Nanobody swaps against heat shock protein 15

A leucine on a strand, flanked by an isoleucine and an aspartate, marks this site on heat shock protein 15 from Bacteroidota. The sequence shown may be a single domain of the protein.

Target: MRLDKFLWSVRLFKTRSIATDECKKSRVKVNGLIAKPSKEINNSDIIEIKYHLYTKTIRIIAIPTQRISAKLVNDFILDITPVEEYAKLDMIRENTSTYKPKWKGRPTKKDRRNIDEFFTNLPKN

Starting nanobody: QVQLQESGGGLVQPGGSLRLSCAASGSTISTYTLGWYRQAPGKQRELVAAISSSGYTDYADSVKGRFTISRDNAKNTVYLQMNSLKPEDTAVYYCTATDTGRSIAYWGQGTQVTVSS

Modelled complex:
């Protein structure tokens, strides 16, 4: 299976076009080497994906025949991302969450837009 | 939120064995990737072992054949059986639970393992 199809099939990217483009931008490595979208992947391959704020690292457990449901993702990939990468995201999310006031009013329209823009720039689920 | 508490660390002789446990609370971890990381003084934190929600396991080369990760979803717990311990295994061991879909990871405070004569 092609790398770009695999990344889309296991829901690491929302669309196949996005998966292809991210590979073309040299943001995806297979076994430590930058890989083309057409790279044929195998079981046990290590994939590194450079998102905006962190790098996700996974090992391939199995190769699906089609795009799988979100519930099945962990049957196909093992997440071995260094915890420090997820700690970066947690600190950003904590700051965003703690911005919600303990005060009487709710956030202004500007405040909500800034929060939405922040989450829009995070890697897709 | 998931809270993780490691236990089972201690002082052990070279060649000895320890079993680490990590109990989770606050939410079930049955769909999470679970792992053990370690950090020795002056060294970078390293992945020791990971286990998928389906039971697929992966190990650092330095521990293959000596360490075994397992999970008990009914007890909301992950284990690390450490056999044939070496002084090089001396570290603080952290358990982790990762929700890959949300890019969220939880970790505990760690448990000290010391392998010394």
């Amino acid at each position: 299976m092609r790398l770009d199809k695999f990344l889309w099939s296991v829901r690491l990217f929302k669309t196949r076009s996005i998966a292809t483009d991210e590979c073309k931008k040299s943001r995806v490595k297979v076994n430590g080497l930058i890989a083309k979208p057409s790279k044929e992947i195998n079981n046990s391959d290590i994939i590194e994906i450079k998102y905006h704020l962190y790098t996700k690292t996974i090992r391939i457990i199995a190769i699906p025949t089609q795009r799988i449901s979100a519930k099945l993702v962990n049957d196909f990939i093992l997440d071995i991302t260094p915890v420090e990468e997820y700690a970066k995201l947690d600190m950003i999310r904590e700051n965003t969450s703690t911005y919600k006031p303990k005060w009487k009013g709710r956030p202004t329209k500007k405040d909500r837009r800034n929060i939405d823009e922040f989450f829009t720039n995070l890697p897709k689920n | 939120q998931v809270q993780l508490q490691e236990s089972g660390g201690g002082l052990v002789q070279p060649g000895g064995s320890l079993r680490l446990s990590c109990a989770a609370s606050g939410s079930t971890i049955s769909t999470y990737t679970l792992g053990w990381y370690r950090q020795a003084p002056g060294k970078q934190r390293e992945l020791v072992a990971a286990i998928s929600s389906s039971g697929y396991t992966d190990y650092a080369d330095s521990v293959k054949g000596r360490f075994t990760i397992s999970r008990d979803n009914a007890k909301n717990t992950v284990y690390l059986q450490m056999n044939s311990l070496k002084p090089e295994d001396t570290a603080v061991y952290y358990c982790t639970a990762t929700d890959t879909g949300r890019s969220i990871a939880y970790w505990g405070q760690g448990t000290q393992v010391t392998v010394s004569s």

Every structure and every change in binding described here is computed, not measured. Numbering runs sequentially along each chain, with no antibody scheme, and swaps are always in the binder.

At the start, the binder's CDR2 lies against target R59, I61 and L78. CDR1 meets target N74 and D79, while CDR3 reaches target Y54, K56, D79, Y86 and R93. The framework rests around target I80 to A87.

Step 1. Given A50I, I51V and S54R, the model expects greatly diminished binding. In CDR2, A50 packs against target L78, while the other two positions only graze the target. The variant has no reliable pose. A branched side chain may crowd the space that alanine fills, but the three swaps cannot be separated.

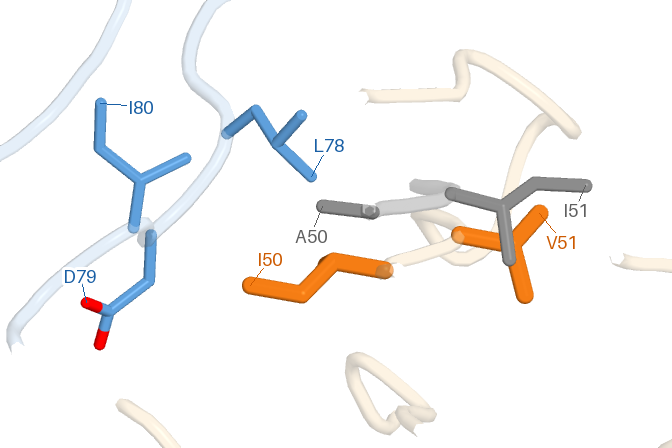
A50I and I51V beside target L78, D79 and I80, with old side chains gray, new ones orange and target residues blue. Dashes in these pictures mark polar contacts in a single prediction; the text follows the consensus of the predictions, so the two can differ.

Step 2. With D58F and R102E in place, predicted binding falls. Binder D58 lies on target L78 and forms a salt bridge with target R59, which phenylalanine cannot do. In CDR3, R102 bonds to target R93 through its backbone, so glutamate need not break that link. No dependable pose emerges to show which swap matters.

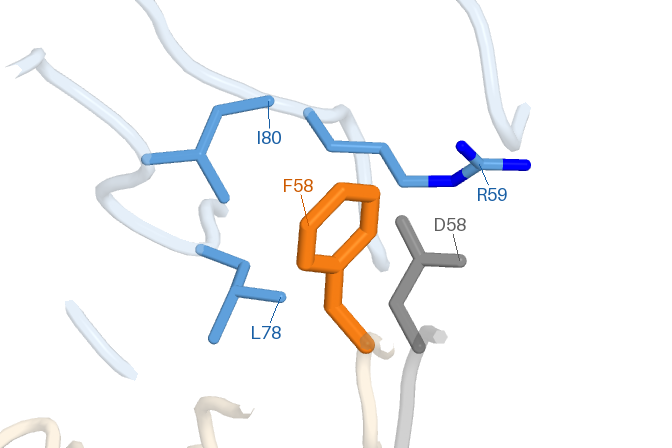
D58F with target R59, L78 and I80.

Step 3. T31H, A50V and S52T are expected to weaken the complex sharply. Binder T31 makes a backbone hydrogen bond to target N74, and S52 brushes target I61, N74 and L78. The variant's placement is uncertain. As in step 1, a branched residue replaces the alanine facing target L78, which again suggests limited room.

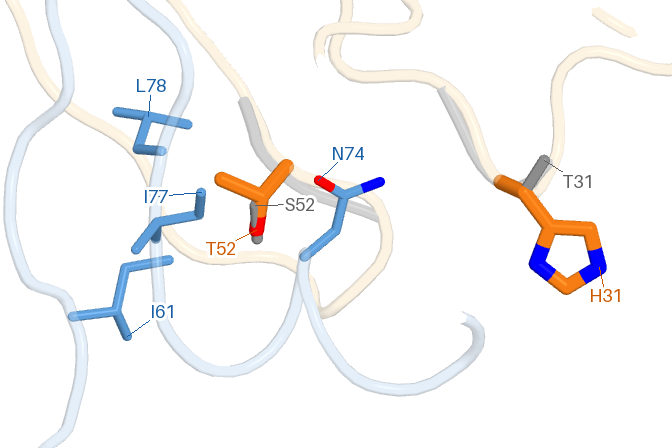
S52T and T31H, laid onto the earlier pose, near target I61, N74, I77 and L78.

Step 4. Predicted binding by the R102E and A105L variant trails that of the running best. Leucine offers more surface than A105 to the ring of target Y86, but no firm pose shows it being used. R102E is shared with step 2, so the charge reversal is a suspect, though an unproven one.

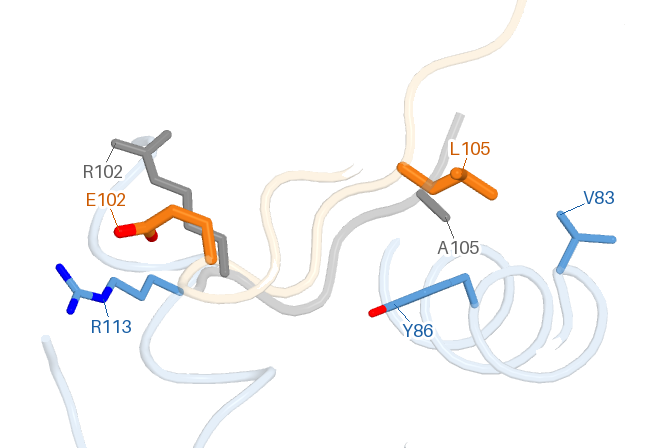
A105L and R102E with target V83, Y86 and R113.

Step 5. With Y56D, I104W and A105P, the modelled binder underperforms the running best by far. Binder Y56 spreads across target R59, I61 and L78, a largely nonpolar surface that aspartate would cover poorly. In CDR3, tryptophan adds bulk near target D90 and R93, and proline constrains the backbone beside target Y86. Without a trustworthy pose, any could be responsible.

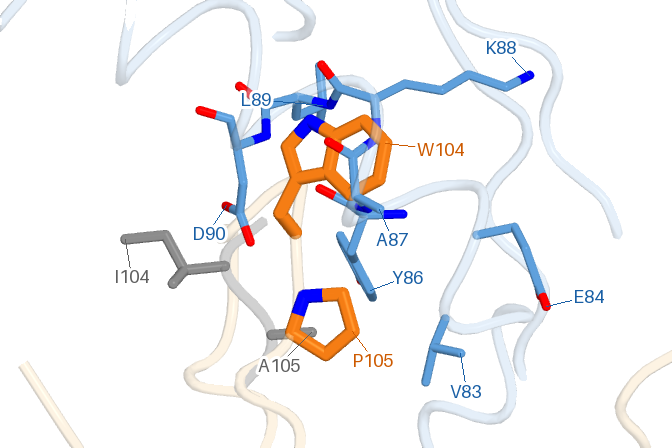
I104W and A105P, laid onto the earlier pose, along target V83, E84 and Y86 to D90.

Step 6. With T31I, D58V and T96R, predicted affinity decreases steeply. Valine gives up the salt bridge to target R59, and isoleucine removes a hydroxyl near target N74. Arginine puts a long, charged chain where binder T96 packs on target V83, plausibly a poor match. The model cannot settle the complex.

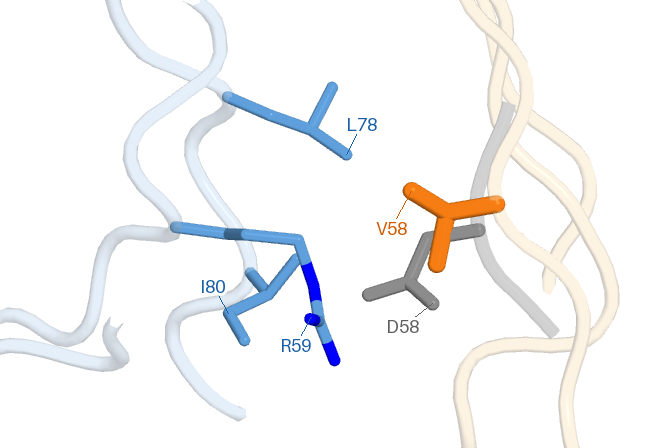
D58V with target R59, L78 and I80.

Step 7. Given I51L, S52T and S54Q, the model expects much diminished binding. All three CDR2 positions touch the target only lightly, around its I61, N74, D75 and L78. Those slight contacts do not explain so large a loss, and the variant offers no secure pose to inspect.

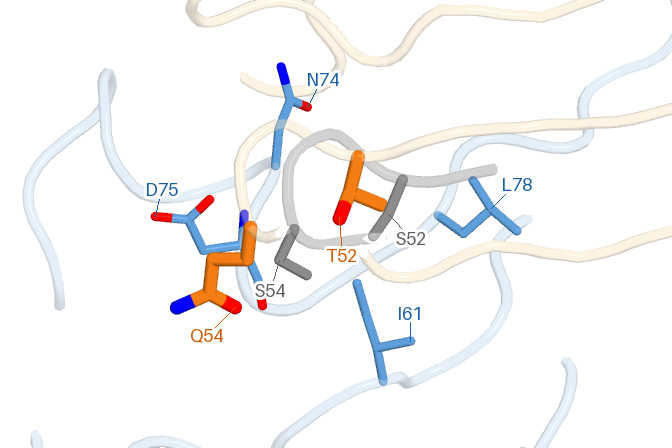
S52T and S54Q near target I61, N74, D75 and L78.

Step 8. With G101L and I104F in place, predicted binding rises. Binder G101 has no steady contact, whereas leucine packs against target R11, A70 and V73. F104 merely skims target Y86, D90 and R93, as isoleucine did, and binder S103 gains packing on target Y54. Filling the mostly nonpolar patch with leucine is the likelier cause. Both swaps carry forward.

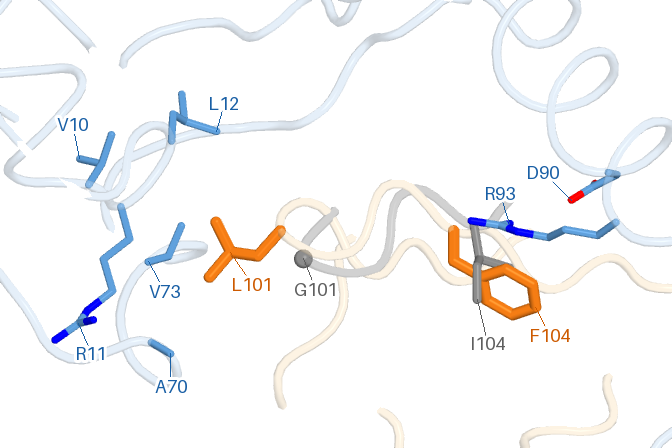
G101L and I104F with target V10, R11, L12, A70, V73, D90 and R93.

Step 9. T33V and S53R are expected to leave the complex about as strong as before. In CDR1, valine trades threonine's packing on target D79 for target N74 and L78. Arginine turns a faint contact into a salt bridge with target D75 and a hydrogen bond to the target's K71 backbone. Binder A105 loses target Y86, so gains and losses may cancel. Neither swap is kept.

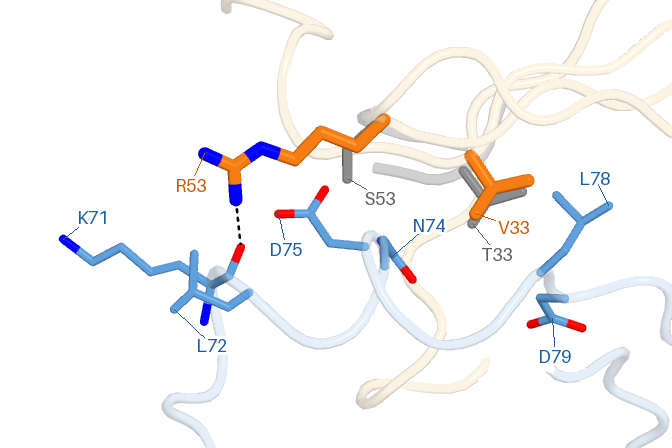
S53R and T33V with target K71, L72, N74, D75, L78 and D79.

Step 10. Predicted binding by the T33K, S54Y and F104Y variant lags far behind the running best. Lysine might seem suited to target D79, but burying its charge could cost more than pairing returns. The tyrosines add bulk near target N74 and D75 and a hydroxyl near target D90. The pose is too uncertain to tell these effects apart.

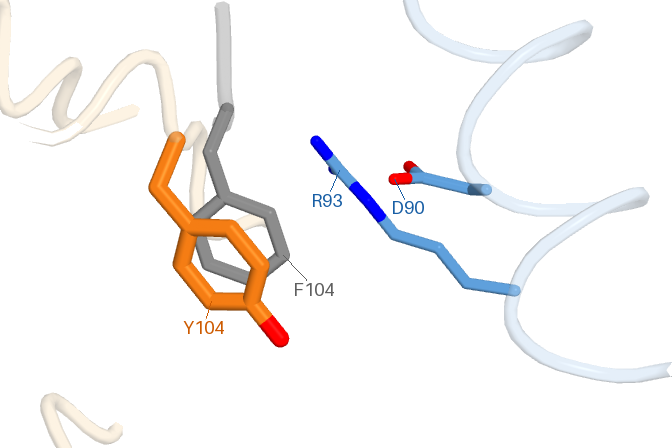
F104Y, laid onto the earlier pose, beside target D90 and R93.

Step 11. With S54T and S103G, the modelled binder matches the running best. Threonine grazes target N74 and D75 just as serine does. Glycine loses the hydrogen bonds to target Y54 and K56 and the packing on target Y54 and Y86, but keeps the backbone bond to target R93. The side chain at 103 therefore seems dispensable here. The running best stands.

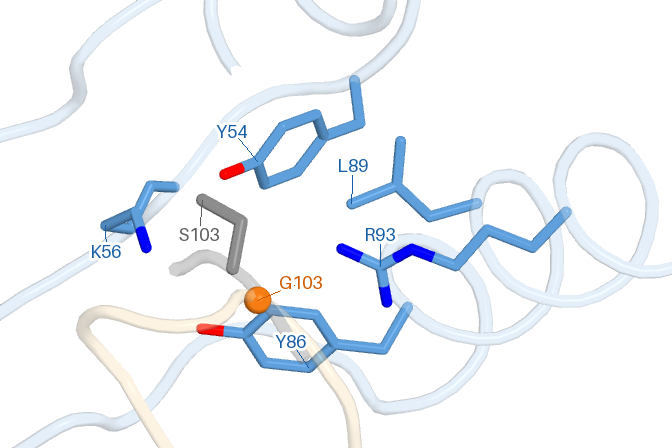
S103G with target Y54, K56, Y86, L89 and R93.

Step 12. With T33D, S52M and D58E, predicted affinity drops heavily. Aspartate at 33 would face target D79, where like charges probably repel. Methionine adds length near target I61, and glutamate keeps the charge that pairs with target R59 but changes its reach. No credible pose confirms any of these readings.

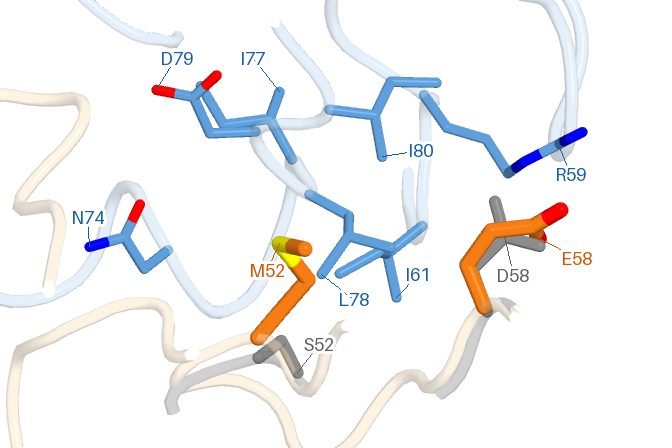
D58E and S52M, laid onto the earlier pose, near target R59, I61, N74 and I77 to I80.

Step 13. Given T33E and T100Q, the model expects severely diminished binding and finds no convincing pose. An acid again faces target D79. In CDR3, T100 hydrogen-bonds to target N74 and D79 and, through its backbone, to target K56. The longer glutamine may not fit that network.

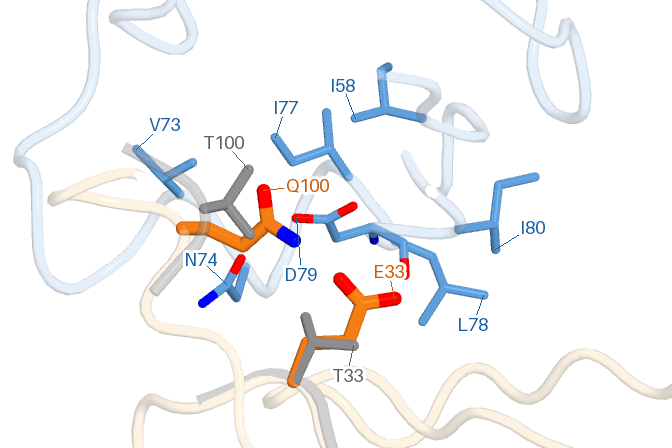
T100Q and T33E, laid onto the earlier pose, near target I58, V73, N74 and I77 to I80.

Step 14. With T33Q, S53R and A105L in place, predicted binding rises. Glutamine packs on target L78 and D79 and hydrogen-bonds to the latter's backbone, offering reach without charge. R53 forms a salt bridge with target D75, and L105 lies on target Y86.

The pose shifts: binder T100 gains packing on target N74 and I77, while binder Y37 releases target T81 and binder T98 leaves target D79 and Y86. S53R brought no net gain in step 9, so its companions probably matter. All three carry forward.

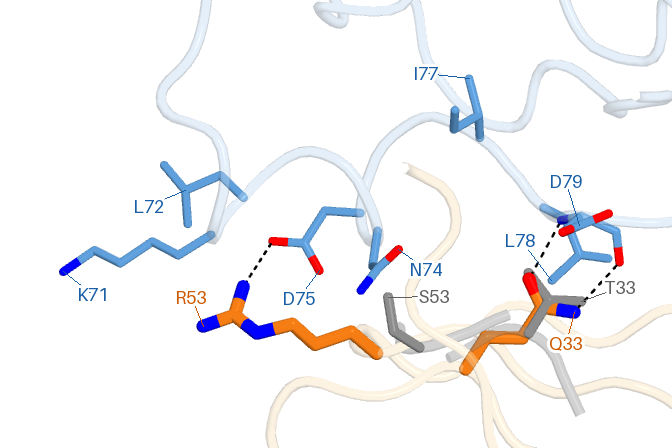
T33Q and S53R with target K71, L72, N74, D75, I77, L78 and D79.

Step 15. Q33T, R53S and Y56I are expected to weaken the complex greatly. The two reversions lose the bond to the target's D79 backbone and the salt bridge, although serine still hydrogen-bonds to target N74 and D75. The earlier contacts of binder Y37 and T98 return. Isoleucine touches only target I61, where tyrosine also covers R59 and L78, so losing the ring probably adds to the cost.

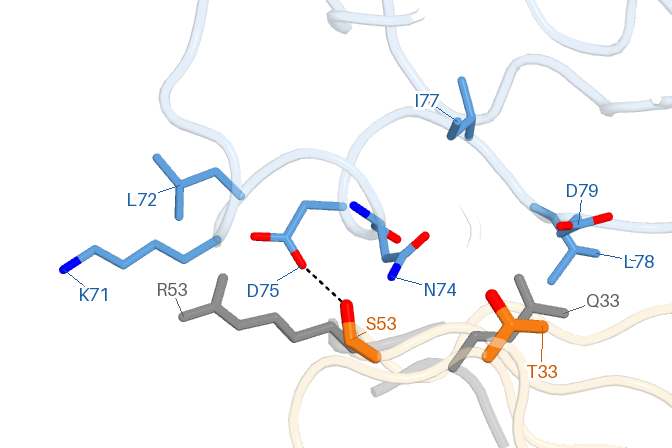
R53S and Q33T with target K71, L72, N74, D75, I77, L78 and D79.

Step 16. Predicted binding by the S52T and R102Q variant surpasses that of the running best. Threonine's extra methyl group accompanies firmer packing on target I61 and N74. Glutamine keeps the backbone bond that R102 now makes to target K56, but gives up its salt bridge with target D116. Binder T31 gains target K71, while binder A50 and Y56 lose target L78. Both swaps are kept, which suggests that S52T's companions drove the losses in steps 3 and 7.

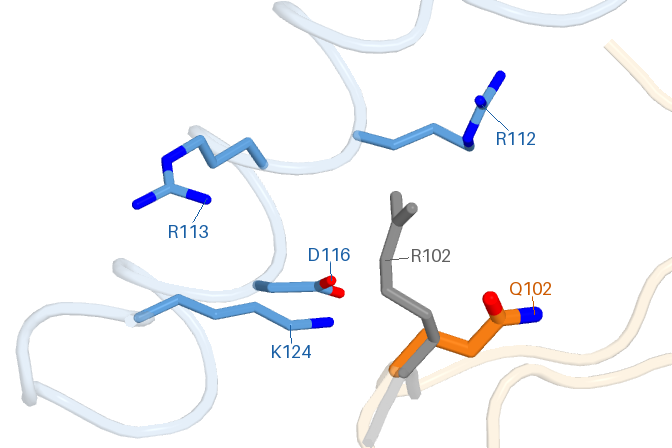
R102Q with target R112, R113, D116 and K124.

Step 17. With T28D, T57E and D99N, the binder is predicted to outbind the running best. None of these positions, one in each CDR, touches the target steadily before or after. The only new contact is framework Q44 on target E84, which hardly explains the result. Loop shape or overall charge may contribute. All three are kept.

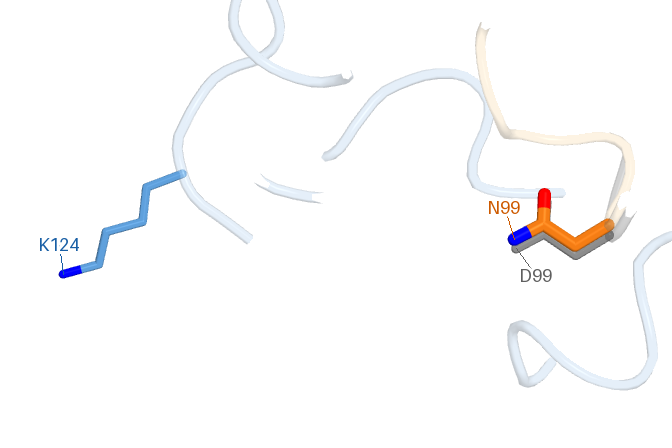
D99N with target K124.

The step 17 design is the best overall, with a confidently modelled interface and far stronger predicted binding than the start. It carries T28D, T33Q, S52T, S53R, T57E, D99N, G101L, R102Q, I104F and A105L.

Final nanobody: QVQLQESGGGLVQPGGSLRLSCAASGSDISTYQLGWYRQAPGKQRELVAAITRSGYEDYADSVKGRFTISRDNAKNTVYLQMNSLKPEDTAVYYCTATNTLQSFLYWGQGTQVTVSS

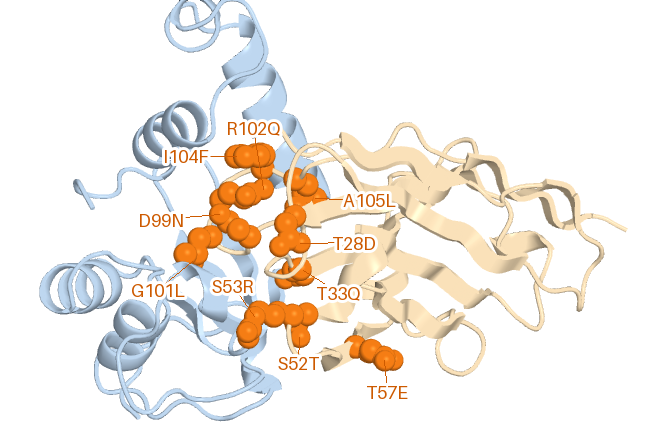
The whole final complex, with the target pale blue, the binder pale orange and side chains that differ from the start as orange spheres.

The predictions favor a binder that grips the target from N74 to D79, though no swap was tested alone. They favor neutral, polar glutamine at binder 33 against target L78 and D79, threonine at 52 against target I61 and N74, and arginine at 53 for target D75. Tyrosine at 56 and aspartate at 58 are worth keeping over target I61 and L78.

In CDR3, they favor threonine at 100 and leucine at 101, which ends up on target R11, L12 and V73. The backbone at 100 and 102 bonds to target K56, with no need for a charge at 102. Phenylalanine at 104 finally packs on target R93, R112 and D116, and leucine at 105 on target Y86. Framework R45 and W107 cover target V83.

The predictions disfavor variants with either charge at binder 33, branching at 50, large residues at 54, loss of the ring at 56, replacement of D58, or glutamate at 102.